# An antibody Fv on the acidic face of an acyl carrier protein

The surface covered by this binder was a run of helices and a connecting loop, crowded with glutamates, on an acyl carrier protein from Actinomycetes. All structures and binding effects described here were predicted by computation, and none was measured.

Target sequence: MRATTSSRLTRTVSTRPETEEYPVTQDAAQGVSQLHTAVRSIVAEELEIEPEELTENANFEEEYEADSLSLLAIVARFEHELSVVIPSDRVGEMVNLDMVLKLVSENSGAGSDV

Starting Fv: VH: EVQLVQSGAEVKKPGASVKVSCKASGYNFIEARMYWVRQAPGQGLEWIGEIAPWNGNTNFNEKFKSRATLTVDTSTSTAYLELSSLRSEDTAVYYCARPFKKSYWGQGTLVTVSS VL: DIQMTQSPSSLSASVGDRVTITCKASQNVNRKVAWFQQKPGKAPKGLIYSATRLQSGVPSRFSGSGSGTDFTLTISSLQPEDFATYYCQQSFGLPWTFGQGTKVEIK

Here is the predicted structure of the unmutated complex.
């Protein structure tokens, strides 16, 4: 990734770069969207469900028969594939996709090391 | 319904390259990895690699890493496998697949490498 | 790489027989094993996922068992349409690996 945060004015004079003044914001939003897509894919793969079955509020254990081994596998893949480390004392909060996305966002350092 | 439709059979000479396409429909293409597997005549199944459509990241079986390229075109929901420096032992049926609870496989593309 | 060793490599059986095919992983793969059926000229067809779960539309004479390293596919009463090659496959770790296949021939 370019670390260029060309936060340029859209109407700079004469030689002004224009319009893409949100390029940093747009790149960050694309990075967050790609991160969330990767999270959804990893979760669906480890729970062995179809992606369409994965909804934000469905409880993993009750709806998808998740067990602790599946959750540990998910955490390991977040570390290996996404460089996201979920604190071990917070793994118990991974009860549905909404909580997983929140934990991932809190531990990803938006637009940084990944 | 999920469908994976692959390009037609190819005949290639040793040293050439081949590019196989796999057009997906019936699911959200960007949210699922696509895997590639091959099967030589009378042989078992061999995993080639995978690609994540949301960012283009790939993982390969080391056997193929130096010669295989996986790409996607998300605007057409199509995945591609390109294999270069072909040898006669690359003669095989090449499959794309989208595995989860239900695995979906393309119909296969026969690639024949002969002089 | 995780190796999947199937046995037997082939077998002959009569309609109605109980057929058992085994698959051994070189390390613990939990329950991340699938079984596939393949007929000549066709793509593989999924039978079992998560070691024991029957895919929809698959006849109930097929069943899977096992976890960890030892897995079994059972066909309780072999039918003429079950002539095929069967593969196990692990999805616990990359690269995904398949057993070498078991060809089931109907006498």
């Amino acid at each position: 990734m370019r670390a260029t945060t060309s936060s340029r004015l859209t109407r700079t004079v004469s030689t002004r770069p224009e319009t893409e003044e949100y390029p940093v914001t747009q790149d960050a939003a694309q990075g967050v969207s790609q991160l969330h897509t990767a999270v959804r894919s990893i979760v669906a793969e480890e729970l062995e469900i179809e992606p369409e079955e994965l909804t934000e509020n469905a409880n993993f254990e009750e709806e998808y028969e998740a067990d602790s081994l599946s959750l540990l596998a998910i955490v390991a893949r977040f570390e290996h594939e996404l460089s996201v480390v979920i604190p071990s004392d917070r793994v118990g909060e991974m009860v549905n996709l909404d909580m997983v996305l929140k934990l991932v966002s809190e531990n990803s350092g938006a637009g940084s090391d990944v | 319904e999920v469908q994976l439709v692959q390009s037609g059979a190819e005949v290639k000479k040793p040293g050439a390259s081949v590019k196989v396409s796999c057009k997906a429909s019936g699911y959200n293409f960007i949210e699922a990895r696509m895997y590639w597997v091959r099967q030589a005549p009378g042989q078992g199944l061999e995993w080639i690699g995978e690609i994540a459509p949301w960012n283009g990241n790939t993982n390969f079986n080391e056997k193929f890493k130096s010669r295989a390229t996986l790409t996607v075109d998300t605007s057409t929901s199509t995945a591609y496998l390109e294999l270069s420096s072909l040898r006669s032992e690359d003669t095989a049926v090449y499959y794309c697949a989208r595995p989860f609870k239900k695995s979906y496989w393309g119909q296969g593309t026969l690639v024949t490498v002969s002089s | 790489d995780i190796q999947m060793t199937q046995s037997p490599s082939s077998l002959s059986a009569s309609v109605g027989d109980r057929v058992t095919i085994t698959c051994k992983a070189s390390q613990n793969v939990n329950r991340k094993v699938a079984w596939f059926q393949q007929k000549p000229g066709k793509a593989p067809k999924g039978l079992i996922y998560s070691a024991t779960r029957l895919q929809s539309g698959v006849p109930s004479r097929f069943s899977g068992s096992g976890s960890g390293t030892d897995f079994t596919l059972t066909i309780s009463s072999l039918q003429p349409e079950d002539f095929a090659t069967y593969y196990c496959q692990q999805s616990f770790g990359l690269p995904w690996t398949f057993g070498q296949g078991t060809k089931v021939e109907i006498k």

Numbering is sequential along each chain rather than by an antibody scheme. Binder residues are marked VH or VL, and unmarked residues belong to the target. Each mutant was built from and compared with the incumbent, the best design up to that point.

## The VH loops over the helical surface

Predicted binding by the VH G26→R mutant surpassed that of the starting design, and it became the incumbent. Neither residue at this CDR-H1 position touched the target steadily. The pose shifted and VH R33 stopped packing against E45, but the contacts did not explain the gain.

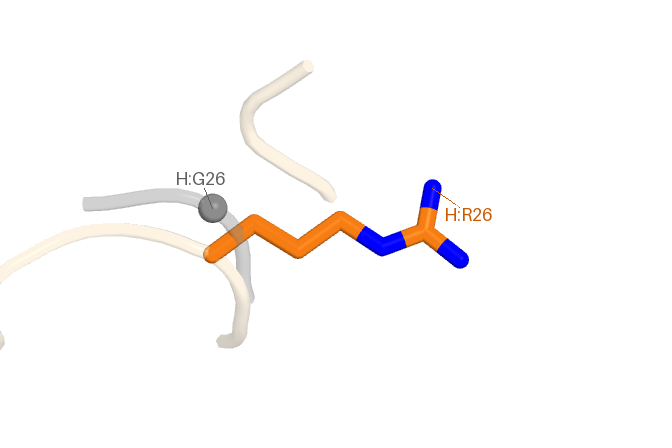
VH G26→R has no target residue near enough to draw; close-ups show old side chains in gray, new ones in orange and target residues in blue. Only one of the repeated predictions is pictured each time, with dashes for its possible hydrogen bonds; the text counts only contacts that most of the models share.

With the incumbent as the baseline, VH A32→Y/VH M34→L/VL S50→L left predicted affinity about level and was not kept. Where alanine had grazed S41, VH Y32 lay against E50, P51 and E52 and hydrogen-bonded to both glutamates. However, VL L50 traded hydrogen bonds to E48 for packing, and VH K102 lost its backbone bond to E50, so gains and losses may have cancelled. VH L34 made no steady contact.

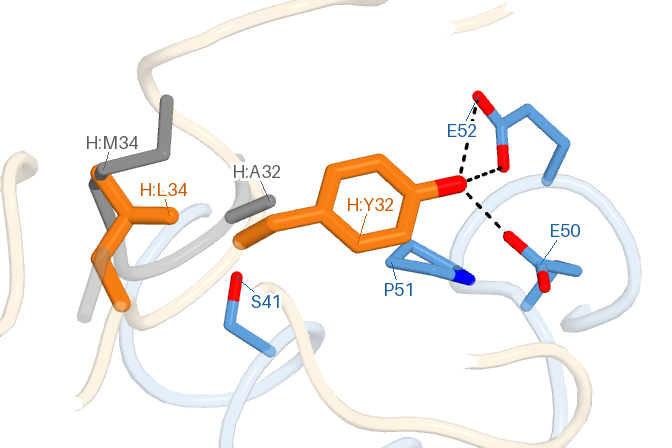
VH A32→Y/VH M34→L is shown with target S41, E50, P51 and E52.

The complex with VH R33→L/VH N55→I/VH G56→A was predicted to be far looser than the incumbent's, and no reliable pose emerged. VH R33 had formed salt bridges with E45 and E81, whereas the two CDR-H2 residues had made little or no contact. The lost charge was the likeliest cause, though it was not tested alone.

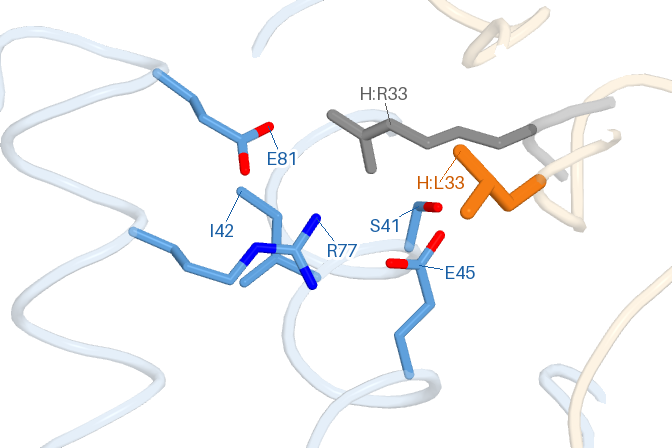
VH R33→L is overlaid on the incumbent's pose near target E45, R77 and E81.

## Charged and aromatic anchors

The computed effect of VH R98→L/VL R53→Q on binding was strongly negative, leaving the pose uncertain. The arginines had paired with E50 from CDR-H3 and with E65 from CDR-L2, respectively. Neutral side chains cannot form such salt bridges, but either loss could have dominated.

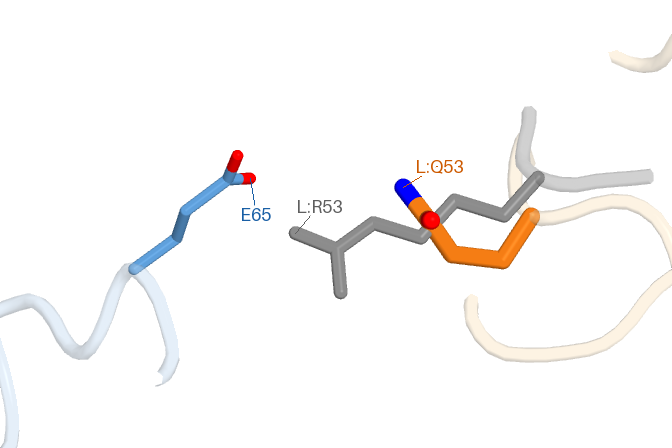
VL R53→Q is overlaid on the incumbent's pose beside target E65.

For predicted binding, VH R33→K/VH A52→V was very harmful. Lysine kept the salt bridge to E45 but not that to E81, while the valine only brushed S41. In the shifted pose, VH W54 lost its backbone bond to Q34, and VH F100 left A44 and P51. Arginine's broad guanidinium group may have been needed to span both glutamates, although the valine could share the blame.

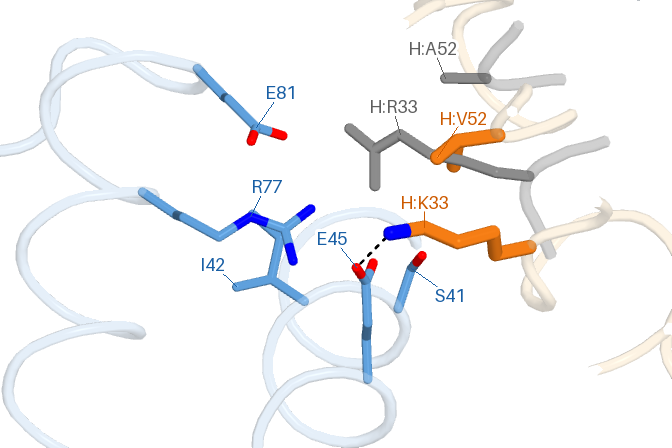
VH R33→K/VH A52→V is shown with target S41, E45, R77 and E81.

VH E31→S seemed to hurt modelled binding severely. Serine kept the backbone hydrogen bond to S41 and packed against P51, but gave up the salt bridge to R40, a rare positive charge on this face. VH W54 also lost its bond to Q34 as the pose moved. In this background, the ion pair apparently helped position the VH loops.

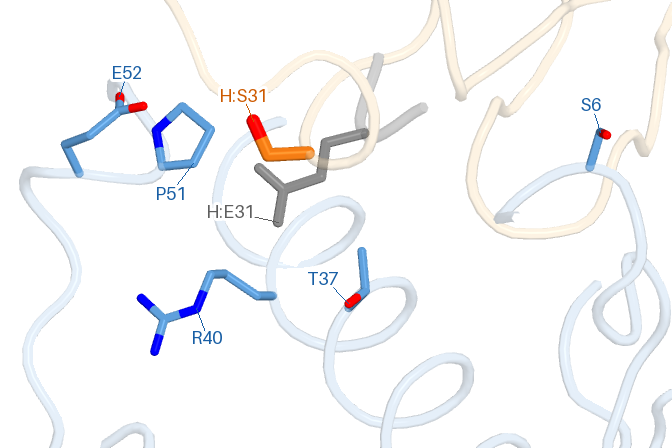
VH E31→S is shown with target T37, R40, P51 and E52.

Predicted binding by VH Y27→R/VH W54→A/VL K32→Y trailed the incumbent's by a wide margin, with no dependable pose. VH Y27 had scarcely reached E52, but VH W54 had covered T37, A38 and S41, and VL K32 had formed salt bridges with E46 and E48. Two anchors went at once, so their contributions could not be separated.

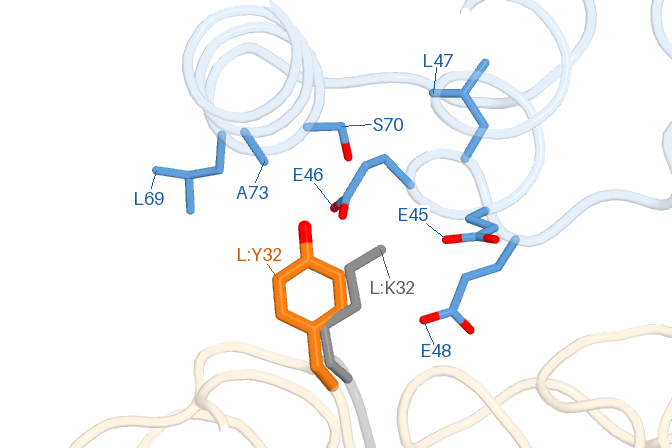
VL K32→Y is overlaid on the incumbent's pose near target E45, E46, L47 and E48.

## CDR-H3 and the VL loops

Relative to the incumbent, VH F100→Y lowered predicted affinity. The CDR-H3 ring still packed against A44, E45, E50 and P51, and its hydroxyl added a hydrogen bond to E45. The pose shifted and VH R98 even gained a salt bridge to E52, so the contacts did not account for the decline. Stripping water from the hydroxyl may have cost more than its bond returned.

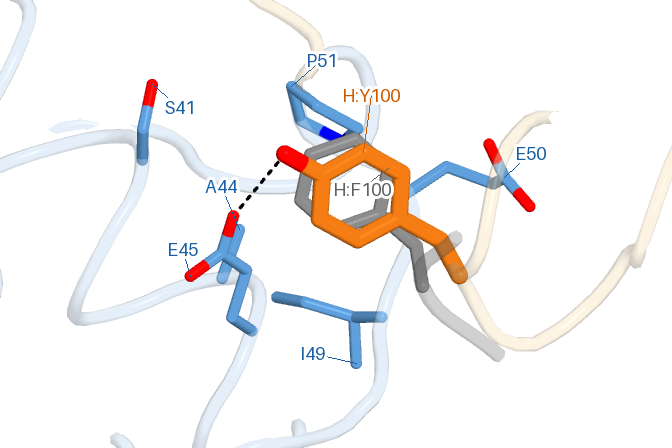
VH F100→Y is shown in the mutant's pose with target A44, E45, E50 and P51.

The complex bearing VH N55→D/VH K101→R/VL R53→E was expected to be much looser than the incumbent's and could not be placed reliably. VH N55 had grazed Q34, and VH K101 had packed against I49 and paired with E53. The arginine preserved that charge, but the other mutations added acids, one replacing the partner of E65. Repulsion from the acidic surface was a plausible cause.

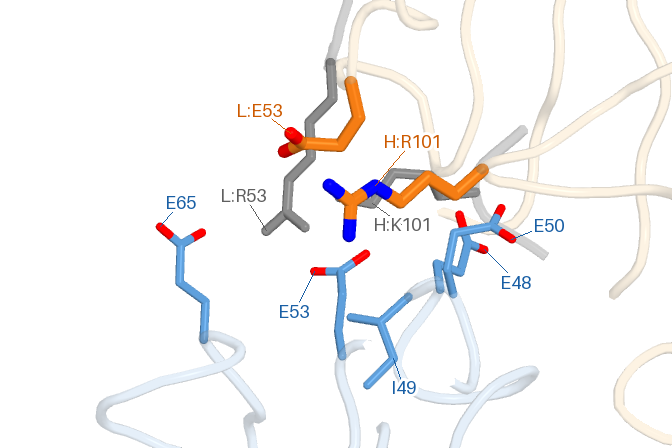
VH K101→R/VL R53→E is overlaid on the incumbent's pose near target I49, E53 and E65.

The predicted effect of VL K32→L was sharply negative, and no credible pose remained. This CDR-L1 lysine had hydrogen-bonded to the backbone of E46 and paired with the carboxylates of E46 and E48. Leucine could do neither, and as a lone mutation it pointed directly to a need for positive charge here.

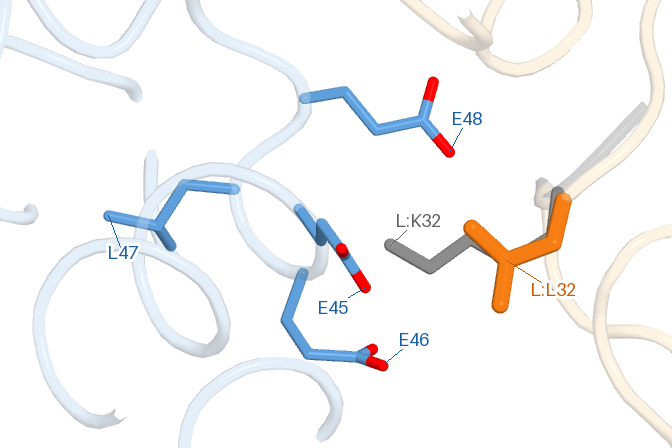
VL K32→L is overlaid on the incumbent's pose near target E46 and E48.

For modelled binding, VH F100→L was highly damaging, again leaving no trustworthy pose. Leucine is hydrophobic too, but shorter and branched. The patch formed by A44, E45, E50 and P51 apparently suited a flat ring better.

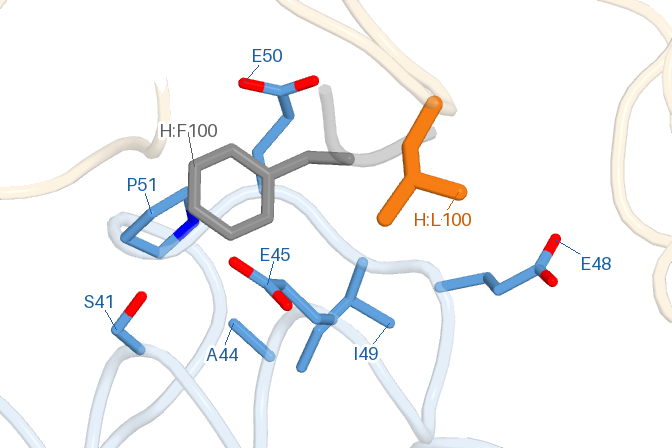
VH F100→L is overlaid on the incumbent's pose near target A44, E45, E50 and P51.

VH G56→L/VL S91→D appeared to weaken predicted binding. Neither new residue touched the target steadily, though VL S91 had brushed E48. As the pose shifted, VH R33 lost E81, and VH W54 left Q34 and T37 while gaining E45. Either added bulk in CDR-H2 or an acid near E48 could have displaced the binder.

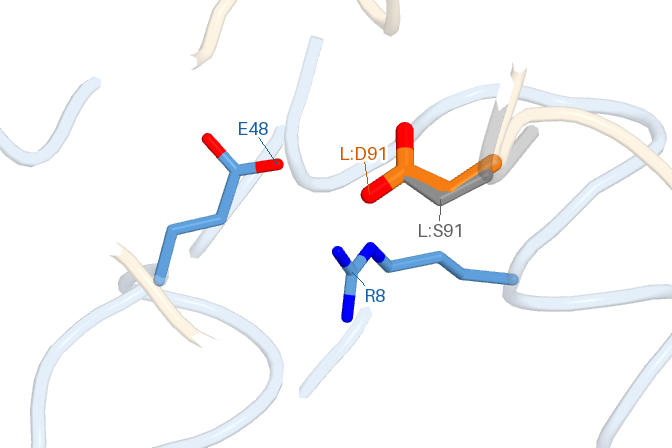
VL S91→D is shown in the mutant's pose with target R8 and E48.

## The surface from S41 to E52

Predicted binding by VH E31→S/VH A32→Y exceeded the incumbent's, and this mutant took its place. The R40 salt bridge was gone, but VH S31 kept the backbone bond to S41 and packed against P51. VH Y32 covered E50, P51 and E52, hydrogen-bonding to both acids, while VH F100 withdrew from A44 and P51.

Since the serine alone had been very unfavorable, the tyrosine evidently changed its effect. In the earlier mutant containing VH Y32, VH E31 had sat close to the like-charged E52. Serine may have removed that repulsion while tyrosine supplied a new anchor.

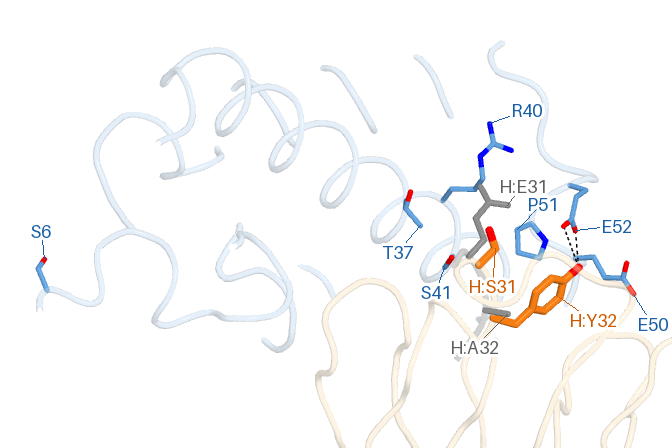
VH E31→S/VH A32→Y is shown with target R40, S41, E50, P51 and E52.

Against this new baseline, VH F100→H/VL R31→F/VL Y49→F held predicted affinity roughly steady and was not adopted. Histidine, another flat ring, preserved the packing on E45. VL F31 exchanged a salt bridge with D67 for packing on E48, and the framework residue VL F49 grazed E48 as tyrosine had. New polar contacts, including VL N30 with D67 and VH E50 with R77, may have compensated.

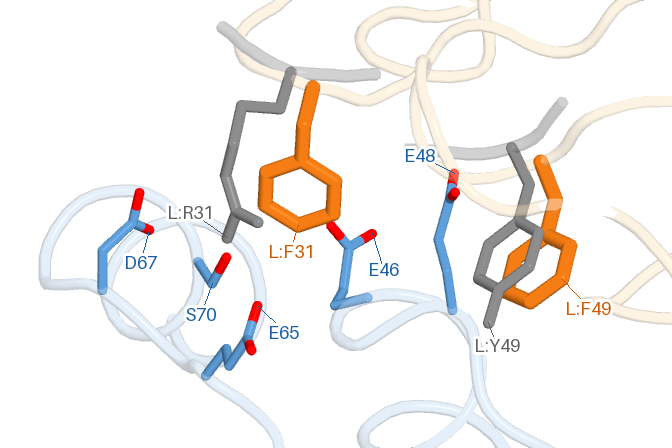
VL R31→F/VL Y49→F is shown with target E48, E65 and D67.

The complex with VH I30→M/VH S31→L was predicted to be about as tight as with the incumbent, which stayed. Methionine, like isoleucine, only skimmed T37. Leucine kept the S41 backbone bond and extended the packing from P51 to E52, suggesting that VH position 31 tolerated neutral side chains of different sizes beside VH Y32.

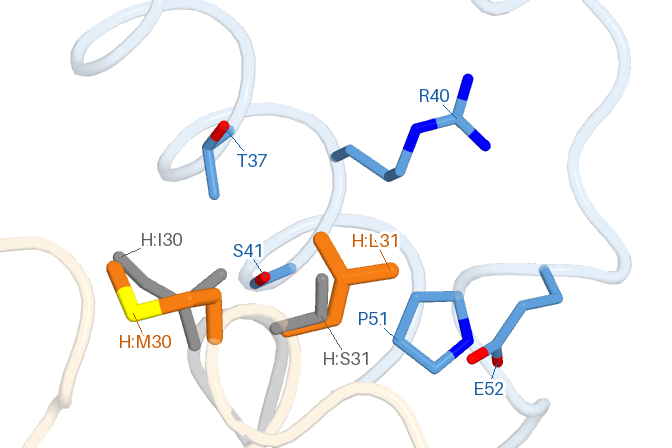
VH I30→M/VH S31→L is shown with target T37, S41, P51 and E52.

The computed effect of VH Y32→R was strongly negative. Arginine formed a salt bridge with E50 and still touched P51, but lost the tyrosine's hydrogen bonds and its packing on E50 and E52. Even among glutamates, a well-fitted ring seemed to be worth more than another positive charge.

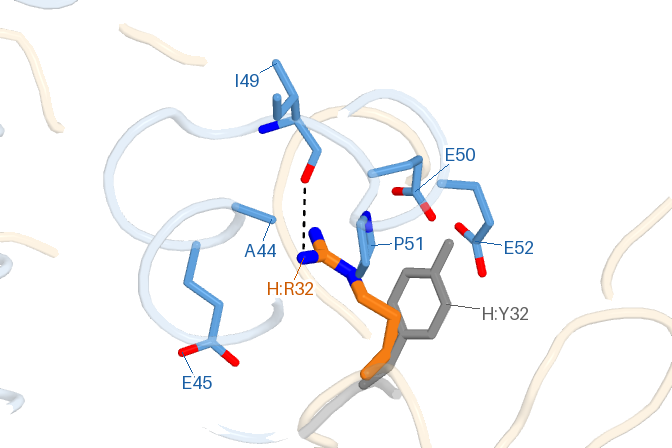
VH Y32→R is shown with target E50, P51 and E52.

## The loop around E48

For predicted binding, VH K102→M/VL S50→L/VL W96→T was beneficial, and the mutant became the incumbent. VL L50 replaced hydrogen bonds to E48 with packing, VH M102 brushed E50 as lysine had, and VL position 96 stayed out of steady contact. Elsewhere, VH F100 gained packing on E48, and VH E50 paired with R77 despite lying near E81. Closer enclosure of E48 may have helped, but no single mutation could be credited, and VL L50 had also appeared in a neutral mutant.

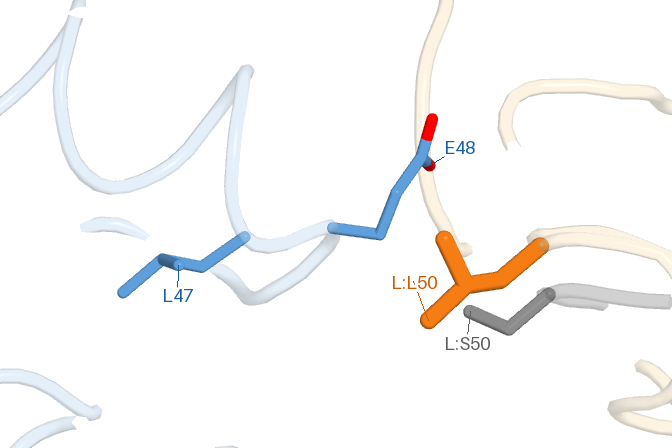
VL S50→L is shown with target L47 and E48.

## What this surface asks of a binder

The best design carried VH G26→R/VH E31→S/VH A32→Y/VH K102→M/VL S50→L/VL W96→T. It had a confidently modelled interface and was predicted to bind far better than the starting Fv.

Final Fv: VH: EVQLVQSGAEVKKPGASVKVSCKASRYNFISYRMYWVRQAPGQGLEWIGEIAPWNGNTNFNEKFKSRATLTVDTSTSTAYLELSSLRSEDTAVYYCARPFKMSYWGQGTLVTVSS VL: DIQMTQSPSSLSASVGDRVTITCKASQNVNRKVAWFQQKPGKAPKGLIYLATRLQSGVPSRFSGSGSGTDFTLTISSLQPEDFATYYCQQSFGLPTTFGQGTKVEIK

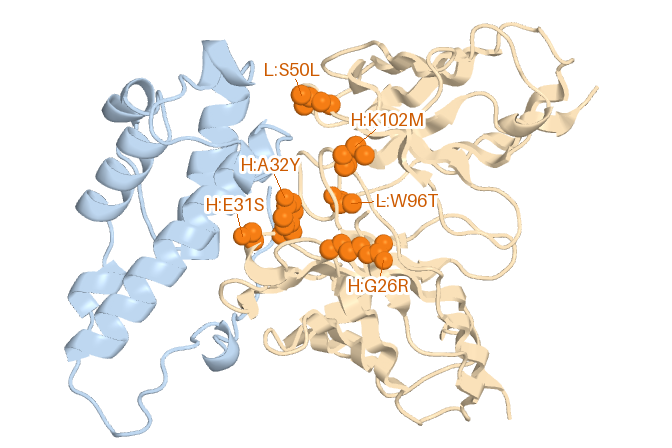
The final complex shows the target in pale blue, the binder in pale orange and side chains that differ from the start as orange spheres.

The predictions favored positive charges placed against particular glutamates, most clearly VL K32 against E46 and E48. VH R33 against E45 and E81, VH R98 against E50, VH K101 against E53 and VL R53 against E65 completed the pattern, though none was tested alone.

They also favored flat rings: tyrosine at VH 32 over E50 to E52, with a neutral neighbor at VH 31; phenylalanine, or possibly histidine, at VH 100 against E45; and probably tryptophan at VH 54 over T37, A38 and S41.

The changes to avoid were neutralizing the anchoring charges, adding acids opposite acids, putting leucine or tyrosine at VH 100 or arginine at VH 32, and removing VH E31 without VH Y32 in place.